# Tuning a minibinder against an MpsC domain protein

The target is the Na+-translocating membrane potential-generating system MpsC domain-containing protein from Actinomycetota.

Target sequence: MTASQRESQGGDLRREISRALVELMKETTGRGPGRARTYINENVIVTLLRDTMTKAERTLLDEDKDEAVRDLRRLFQGVLREQAIETVQRITGRKVLAFLSDHALDPDYAIETFILEPGLTNDGS

Starting binder sequence: VALEALFAPDDDDPEVLLDAQEALAKAFLRDGDGDGDDVREFLRQFARVQFSYLEVKKKKKKKKQ

Backbone model:
Amino acid sequence: MTASQRESQGGDLRREISRALVELMKETTGRGPGRARTYINENVIVTLLRDTMTKAERTLLDEDKDEAVRDLRRLFQGVLREQAIETVQRITGRKVLAFLSDHALDPDYAIETFILEPGLTNDGS
Amino acid sequence: VALEALFAPDDDDPEVLLDAQEALAKAFLRDGDGDGDDVREFLRQFARVQFSYLEVKKKKKKKKQ
Repeated sequence: MTASQRESQGGDLRREISRALVELMKETTGRGPGRARTYINENVIVTLLRDTMTKAERTLLDEDKDEAVRDLRRLFQGVLREQAIETVQRITGRKVLAFLSDHALDPDYAIETFILEPGLTNDGS
Repeated sequence: VALEALFAPDDDDPEVLLDAQEALAKAFLRDGDGDGDDVREFLRQFARVQFSYLEVKKKKKKKKQ
């Protein structure tokens, strides 16, 4: 496998993960994030999400109910956890050992981190 | 306001879900006094709407297959 082919396959993998997580979130919460970008470094996968707030969350935040919004985010993380792990395992073919999720409210960012079982690739690393 | 009045059990429309959840948030802001019982009830109702939506989508997805 050439360096160009690895780079192309890595880009496809990142895009596939981003697409699948956005669709999962859209199916689960009724609204997907506005932007998603996935980073992969060996067994660490990070998906950065932007524009993630629902109307309910925006309404609460506009009235300074930040802790209520954080409670809703914890609920969404719980709902999404199992399916997010399954999605990444399906796409990568590797076991996810840990899923870490967190968010910022202003600016609106969410970050979904997956720690996979270590893999030894045949790329000469 | 009864949860069923905001969200029909057989509804899998994401806009209806989002509107129902926003209505719950607005009712919480209007009627709650901000104590822990009000917050817990709001979260309970919010979660019920969320899980009802997911169950309906799951059932309709199964039937289409």

Every structure and every verdict on binding here comes from computation, not from experimental measurement.

## 1. What does p.Tyr53Asn do to the starting binder?

It is expected to reduce affinity. Binder Tyr53, in helix 2, only brushes target Glu27, Thr28 and Gly30, yet with asparagine there the binder has no reliable modelled position. A short amide probably cannot cover the surface that an aromatic ring reaches. The starting design remains the template, the best design so far and the parent of the next mutant.

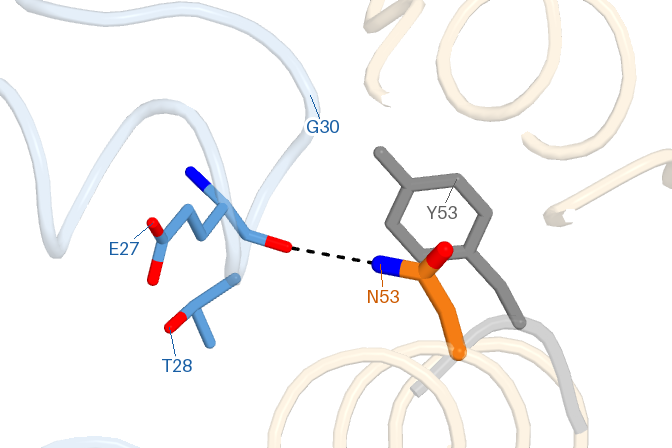
The p.Tyr53Asn site, with the old side chain in gray, the new one in orange, and target Glu27, Thr28 and Gly30 in blue. Here and below, any dashes link polar atoms that lie close in one sampled model; a bond that most other predictions lack is treated as absent in the text.

## 2. How does p.Lys26Trp + p.Phe46Glu + p.Gln50Asn fare?

This mutant is computed to be strongly unfavorable and is dropped. In the template, binder Lys26 grazes target Thr59, binder Phe46 rests against target Ala56, Leu72 and Phe76, and binder Gln50 hydrogen-bonds to the backbone of target Thr28. The mutant cannot be placed with confidence. Burying a glutamate's charge in a hydrophobic patch is a likely cost, though the shorter amide and bulky tryptophan may also contribute.

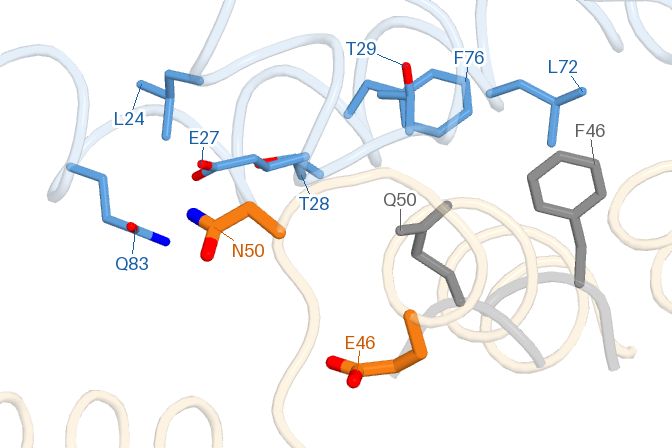
The p.Phe46Glu and p.Gln50Asn mutations laid onto the template's pose, near target Thr28, Leu72 and Phe76.

## 3. What comes of p.Val39Tyr?

The mutation is expected to enhance affinity. Binder Val39, in helix 2, scarcely reaches target Asp71. Tyrosine lies against target Ala68 and hydrogen-bonds to Asp71, suggesting that a ring with a polar tip suits this pairing of a small hydrophobic residue and an acid.

Elsewhere, binder Tyr53 gains a hydrogen bond to the backbone of target Glu27, and binder Leu54 meets target Val79. Binder Glu22 loses its hydrogen bond to target Thr59, and binder Phe46 leaves target Phe76. This mutant becomes the template.

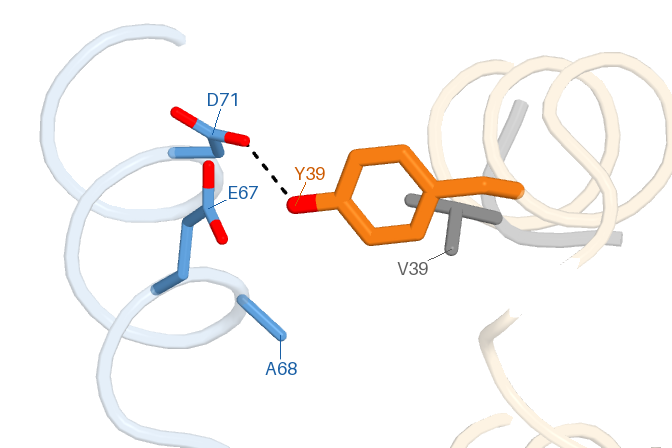
The p.Val39Tyr site with target Glu67, Ala68 and Asp71.

## 4. What is the effect of p.Asp33Glu?

Predicted affinity is essentially unchanged. Binder Asp33, in a loop, forms a salt bridge with target Lys65. The longer glutamate keeps the charge and the bridge and adds packing against that lysine, while binder Tyr53 loses its hydrogen bond to the backbone of target Glu27. Either acid seems to serve, and the template keeps aspartate.

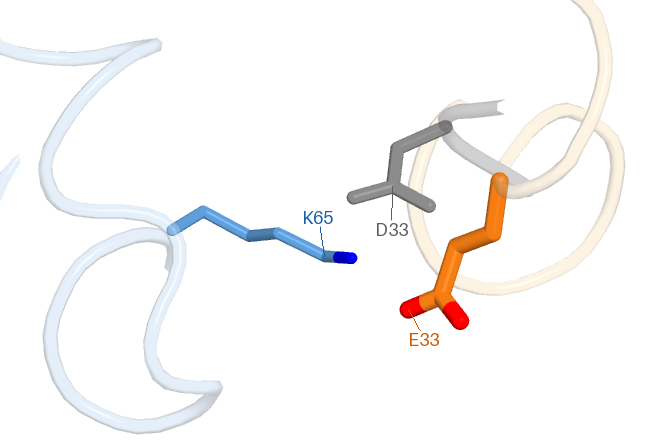
The p.Asp33Glu site beside target Lys65.

## 5. What happens with p.Phe28His + p.Leu29Met + p.Tyr39Ala?

Together, these mutations are expected to reduce affinity sharply. Binder Phe28 and Leu29 both lean on target Leu60 from helix 1, with the latter also touching target Thr59, Glu63 and Lys65. No dependable pose emerges for the mutant. Histidine is more polar than phenylalanine, methionine more flexible than leucine, and alanine lacks tyrosine's reach toward target Ala68 and Asp71. Any of these could matter, and none is kept.

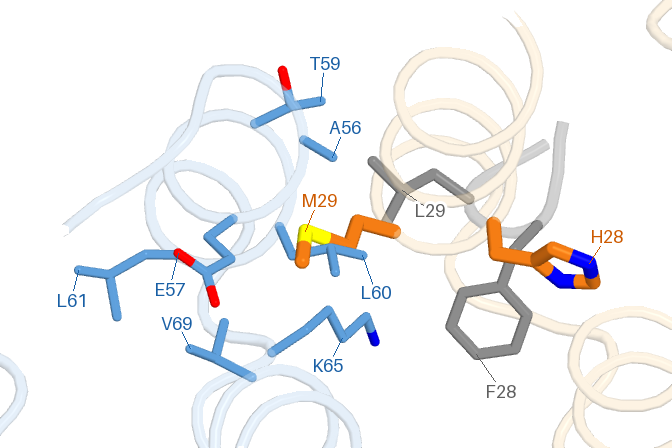
The p.Phe28His and p.Leu29Met mutations laid onto the template's pose, near target Thr59, Leu60 and Lys65.

## 6. Where does p.Lys26Arg + p.Leu54Ile lead?

The pair is computed to be favorable. Binder Lys26 only skims target Thr59, whereas arginine settles against it, perhaps helped by its broad guanidinium group. At binder position 54, isoleucine keeps leucine's contacts with target Thr28 and Val79.

Binder Glu22 also gains hydrogen bonds to target Thr59 and the backbone of target Ala56. Binder Tyr53 trades its bond to the backbone of target Glu27 for packing against target Gly30. Neither mutation can be credited alone, and both enter the template.

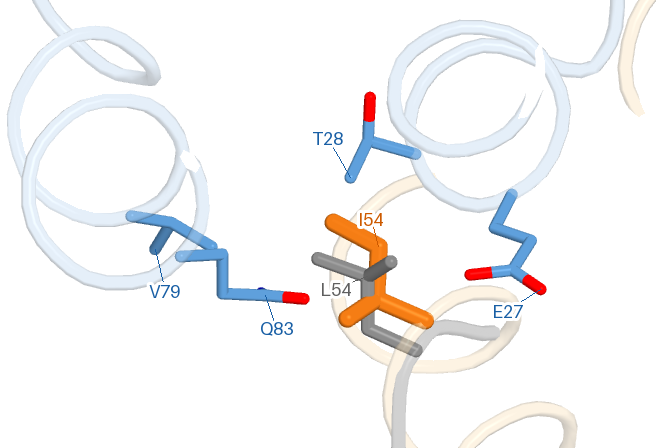
The p.Leu54Ile site with target Glu27, Thr28, Val79 and Gln83.

## 7. How does p.Asp19Asn + p.Phe42Leu + p.Ala47Val compare?

The combination is computed to be unfavorable, so the template stands. Removing the charge from binder Asp19 turns its salt bridge with target Lys55 into a hydrogen bond. Binder Phe42 spans target Leu60 and Leu72, but the smaller leucine makes no lasting contact. Binder Val47 does sit more fully against target Leu75 than alanine, apparently too little to offset the other changes.

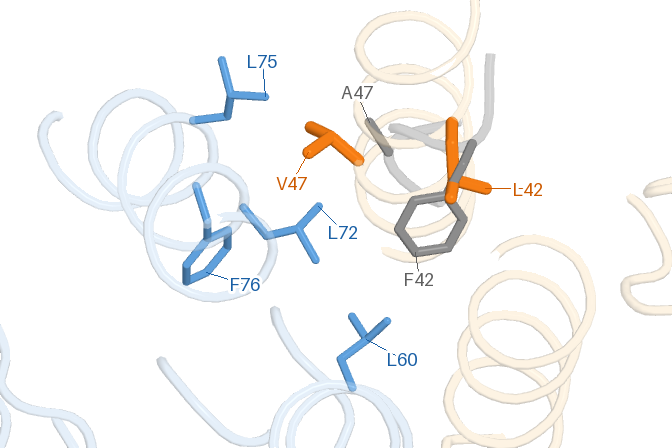
The p.Phe42Leu and p.Ala47Val sites with target Leu60, Leu72, Leu75 and Phe76.

## 8. What does p.Val1Leu + p.Leu29Val do?

This mutant is computed to be roughly neutral and is not carried forward. Binder position 1 has no stable target contact with either side chain. At binder position 29, valine retains target Glu63 but gives up target Thr59, Leu60 and Lys65. Binder Ala25 now touches target Thr59, which may partly compensate for the shorter side chain.

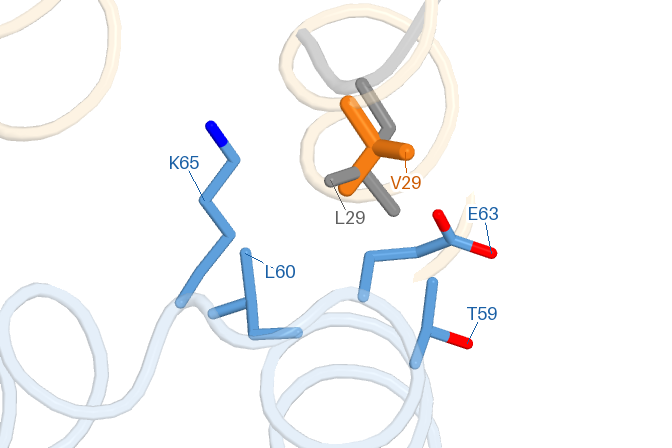
The p.Leu29Val site with target Thr59, Leu60, Glu63 and Lys65.

## 9. What follows from p.Gln21Val?

Affinity is expected to fall, and the template keeps glutamine. Either side chain at binder position 21 makes only glancing contact with target Ala56. The losses lie earlier in helix 1: binder Pro14 leaves target Gly30, binder Leu18 leaves target Thr54, and binder Asp19 loses its salt bridge to target Lys55. Binder Phe46 regains target Phe76. Valine branches close to the backbone and is less suited to helices, so it may unsettle this stretch.

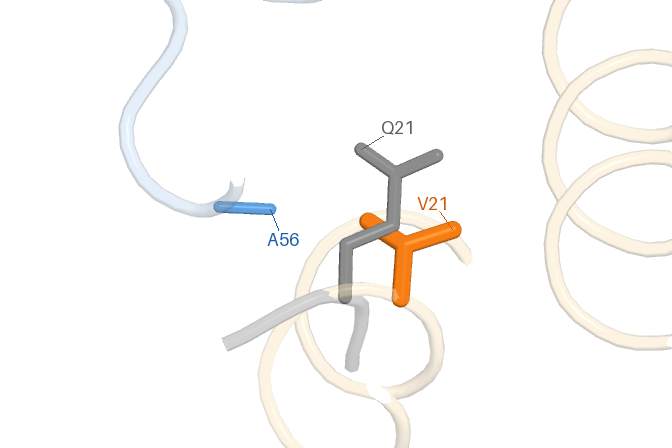
The p.Gln21Val site beside target Ala56.

## 10. How does p.Leu29Asn + p.Tyr39Trp turn out?

It is computed to be highly unfavorable, with no trustworthy pose, and is discarded. Asparagine puts a polar amide where binder Leu29 covers target Leu60 and its neighbors. Tryptophan is bulkier than binder Tyr39 and lacks the hydroxyl suited to bonding with target Asp71. Both are plausible costs, but this mutant cannot separate them.

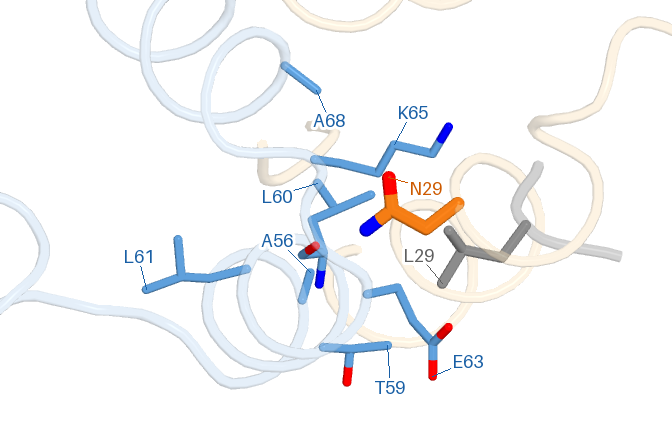
The p.Leu29Asn mutation laid onto the template's pose, near target Thr59, Leu60, Glu63 and Lys65.

## 11. What about p.Leu29Ala?

This mutation is expected to reduce affinity, so leucine stays. Like valine in mutant 8, alanine keeps only target Glu63, while binder Ala25 picks up target Thr59. The contacts therefore do not explain why the two mutants differ. Valine's extra carbons may preserve some hydrophobic cover that a lone methyl group cannot.

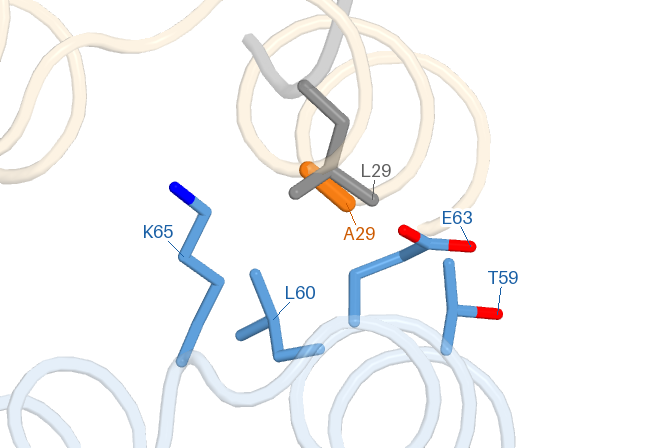
The p.Leu29Ala site with target Thr59, Leu60, Glu63 and Lys65.

## 12. What results from p.Tyr53Glu + p.Lys61Ala?

A large reduction in affinity is expected. In the template, binder Tyr53 lies across target Glu27, Thr28 and Gly30 and hydrogen-bonds to the backbone of target Lys26. Binder Lys61 forms a salt bridge with target Glu27. The mutant, whose placement is uncertain, removes both the ring and the positive charge and adds an acid that could repel target Glu27. The template is unchanged.

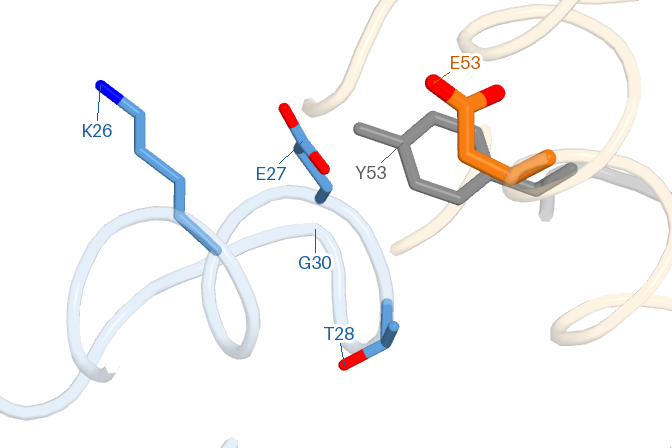
The p.Tyr53Glu site with target Lys26, Glu27, Thr28 and Gly30.

## 13. How does p.Leu18Ile + p.Ile54Val play out?

Affinity is expected to stay about level, and neither mutation is adopted. Binder position 18 keeps target Gly30 and swaps target Thr54 for Lys55, while binder Val54 still reaches target Thr28 and Val79. Binder Glu22 gains packing against target Thr59 but loses its bond to the backbone of target Ala56. The salt bridge from binder Asp19 to target Lys55 also disappears, suggesting that its loss alone may not explain mutants 7 and 9.

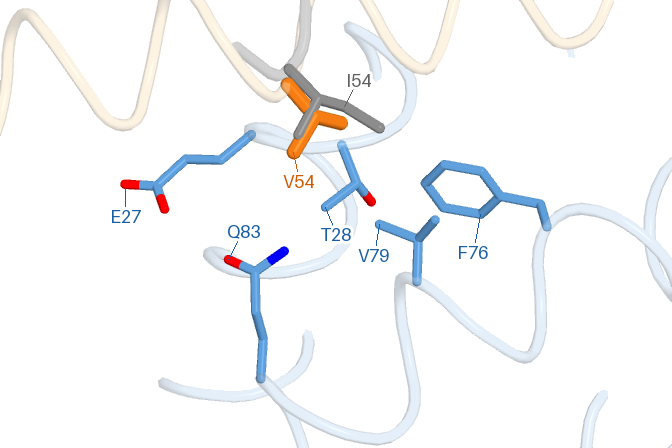
The p.Ile54Val site with target Thr28, Phe76 and Val79.

## 14. What is the outcome of p.Leu29Tyr + p.Lys61Arg?

The mutant is computed to be strongly unfavorable and is set aside. Binder Tyr29 still touches target Thr59, Glu63 and Lys65 but misses target Leu60. Binder Arg61 preserves the salt bridge to target Glu27, which binder Lys57 now also lies against. The ring may fit poorly in leucine's place, but valine also loses Leu60 in the neutral mutant 8, and a cost from arginine cannot be excluded.

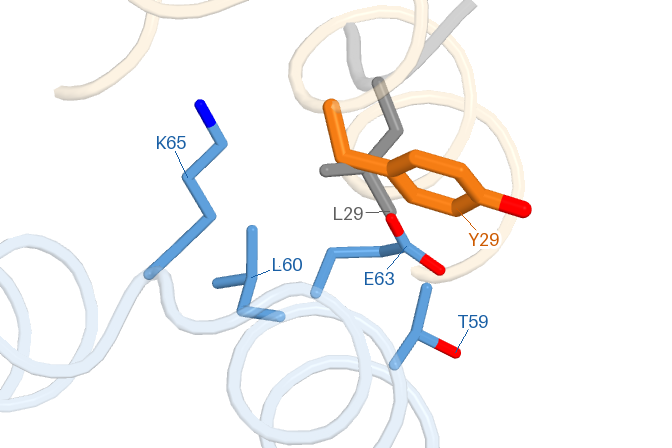
The p.Leu29Tyr site with target Thr59, Leu60, Glu63 and Lys65.

## 15. How does the binder respond to p.Pro14Ile?

The mutation is expected to reduce affinity greatly, so proline remains. Both side chains sit against target Gly30, and the contacts offer no explanation. Binder Pro14 lies at the beginning of helix 1, where its rigid ring may help set the backbone's shape.

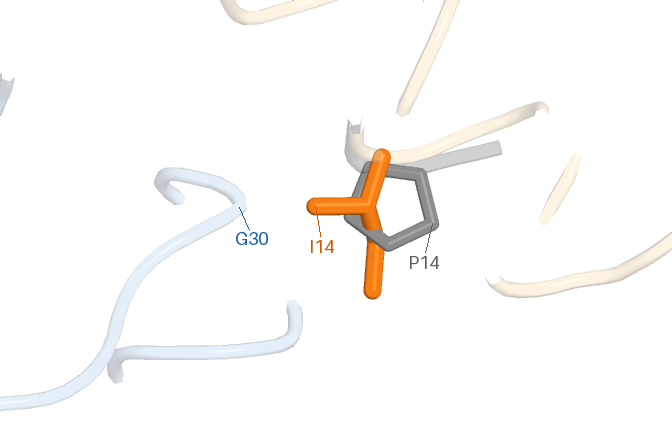
The p.Pro14Ile site beside target Gly30.

## 16. What happens with p.Phe28Tyr + p.Gly36Glu + p.Phe46Tyr?

These mutations are together expected to enhance affinity, and all join the template. Binder Tyr28 gives up phenylalanine's contacts with target Leu60 and Lys65, and binder position 36 has no persistent contact before or after. Binder Tyr46 keeps target Ala56 and Leu72, while binder Leu18 gains target Arg31.

These contacts explain little of the gain. Replacing flexible glycine may steady helix 2, and the new hydroxyls may suit partly exposed sites, but no mutation is tested alone.

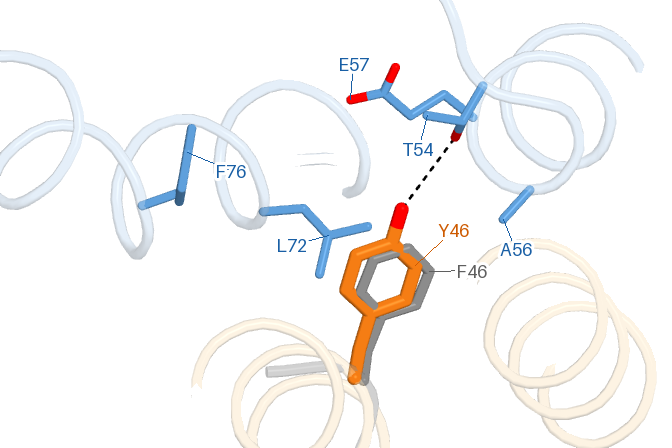
The p.Phe46Tyr site with target Ala56, Glu57, Leu72 and Phe76.

## 17. Where does p.Leu24Ala + p.Leu29Val + p.Lys57Met lead?

This set is computed to be very unfavorable and is not kept. The binder shifts on the target, bringing its position 24, previously without a stable contact, against target Thr28. Binder Val29 holds none of leucine's contacts, and binder Met57 loses lysine's light touch on target Glu27. Binder Pro14 and Leu18 both leave target Gly30, the latter also leaving target Arg31.

Valine is tolerated in mutant 8, so the other mutations or the changed template probably matter. Shrinking binder Leu24 might, for example, disturb the binder's own packing.

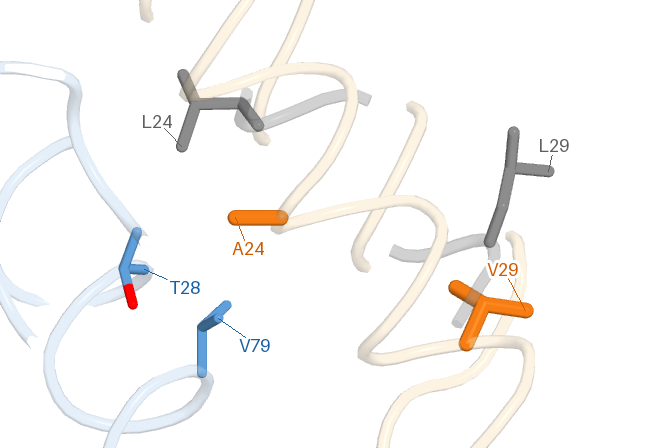
The p.Leu24Ala and p.Leu29Val sites, with the template laid onto the mutant's pose and target Thr28 and Val79 drawn.

## The best design and what this target wants

Mutant 16 is the best overall, with a confidently modelled interface and a predicted affinity far above that of the start. It carries p.Lys26Arg + p.Phe28Tyr + p.Gly36Glu + p.Val39Tyr + p.Phe46Tyr + p.Leu54Ile.

Final binder sequence: VALEALFAPDDDDPEVLLDAQEALARAYLRDGDGDEDDYREFLRQYARVQFSYIEVKKKKKKKKQ

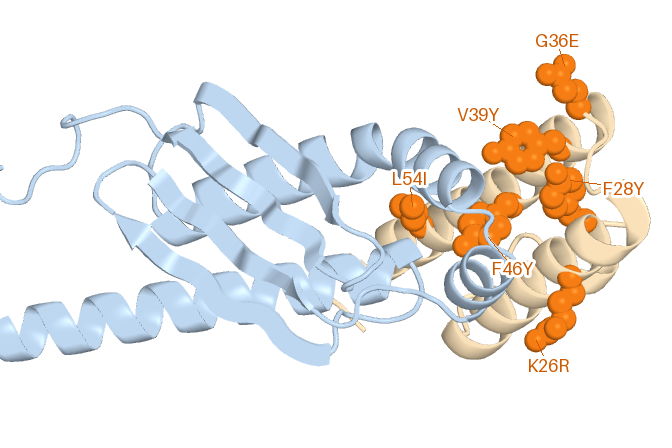
The whole final complex, with the target in pale blue, the binder in pale orange and side chains that differ from the start as orange spheres.

The predictions favor a hydrophobic center, with binder Ala25, Leu29, Phe42, Leu43 and Tyr46 covering target Ala56, Leu60 and Leu72. Binder Phe51 and Ile54 extend it over target Phe76 and Val79. Medium aliphatic side chains appear to suit binder positions 18, 29 and 54, and aromatic rings positions 42 and 46. Single mutations give the clearest support for binder Tyr39, which reaches target Ala68 and Asp71, binder Tyr53, which lies over target Glu27, Thr28 and Gly30, and binder Pro14.

Around that center, the favored design pairs binder Asp19 with target Lys55, an acid at binder position 33 with target Lys65, and binder Lys61 with target Glu27, though the first bridge seems dispensable. Binder Glu22 and Arg26 engage target Thr59, and binder Gln50 hydrogen-bonds to the backbone of target Thr28.

On the binder, the predictions argue against isoleucine at 14, valine at 21, alanine at 29 and asparagine at 53. With less certainty, because these come only in combinations, they also discourage an acid at 46 or 53, leucine at 42, and a polar or aromatic side chain at 29.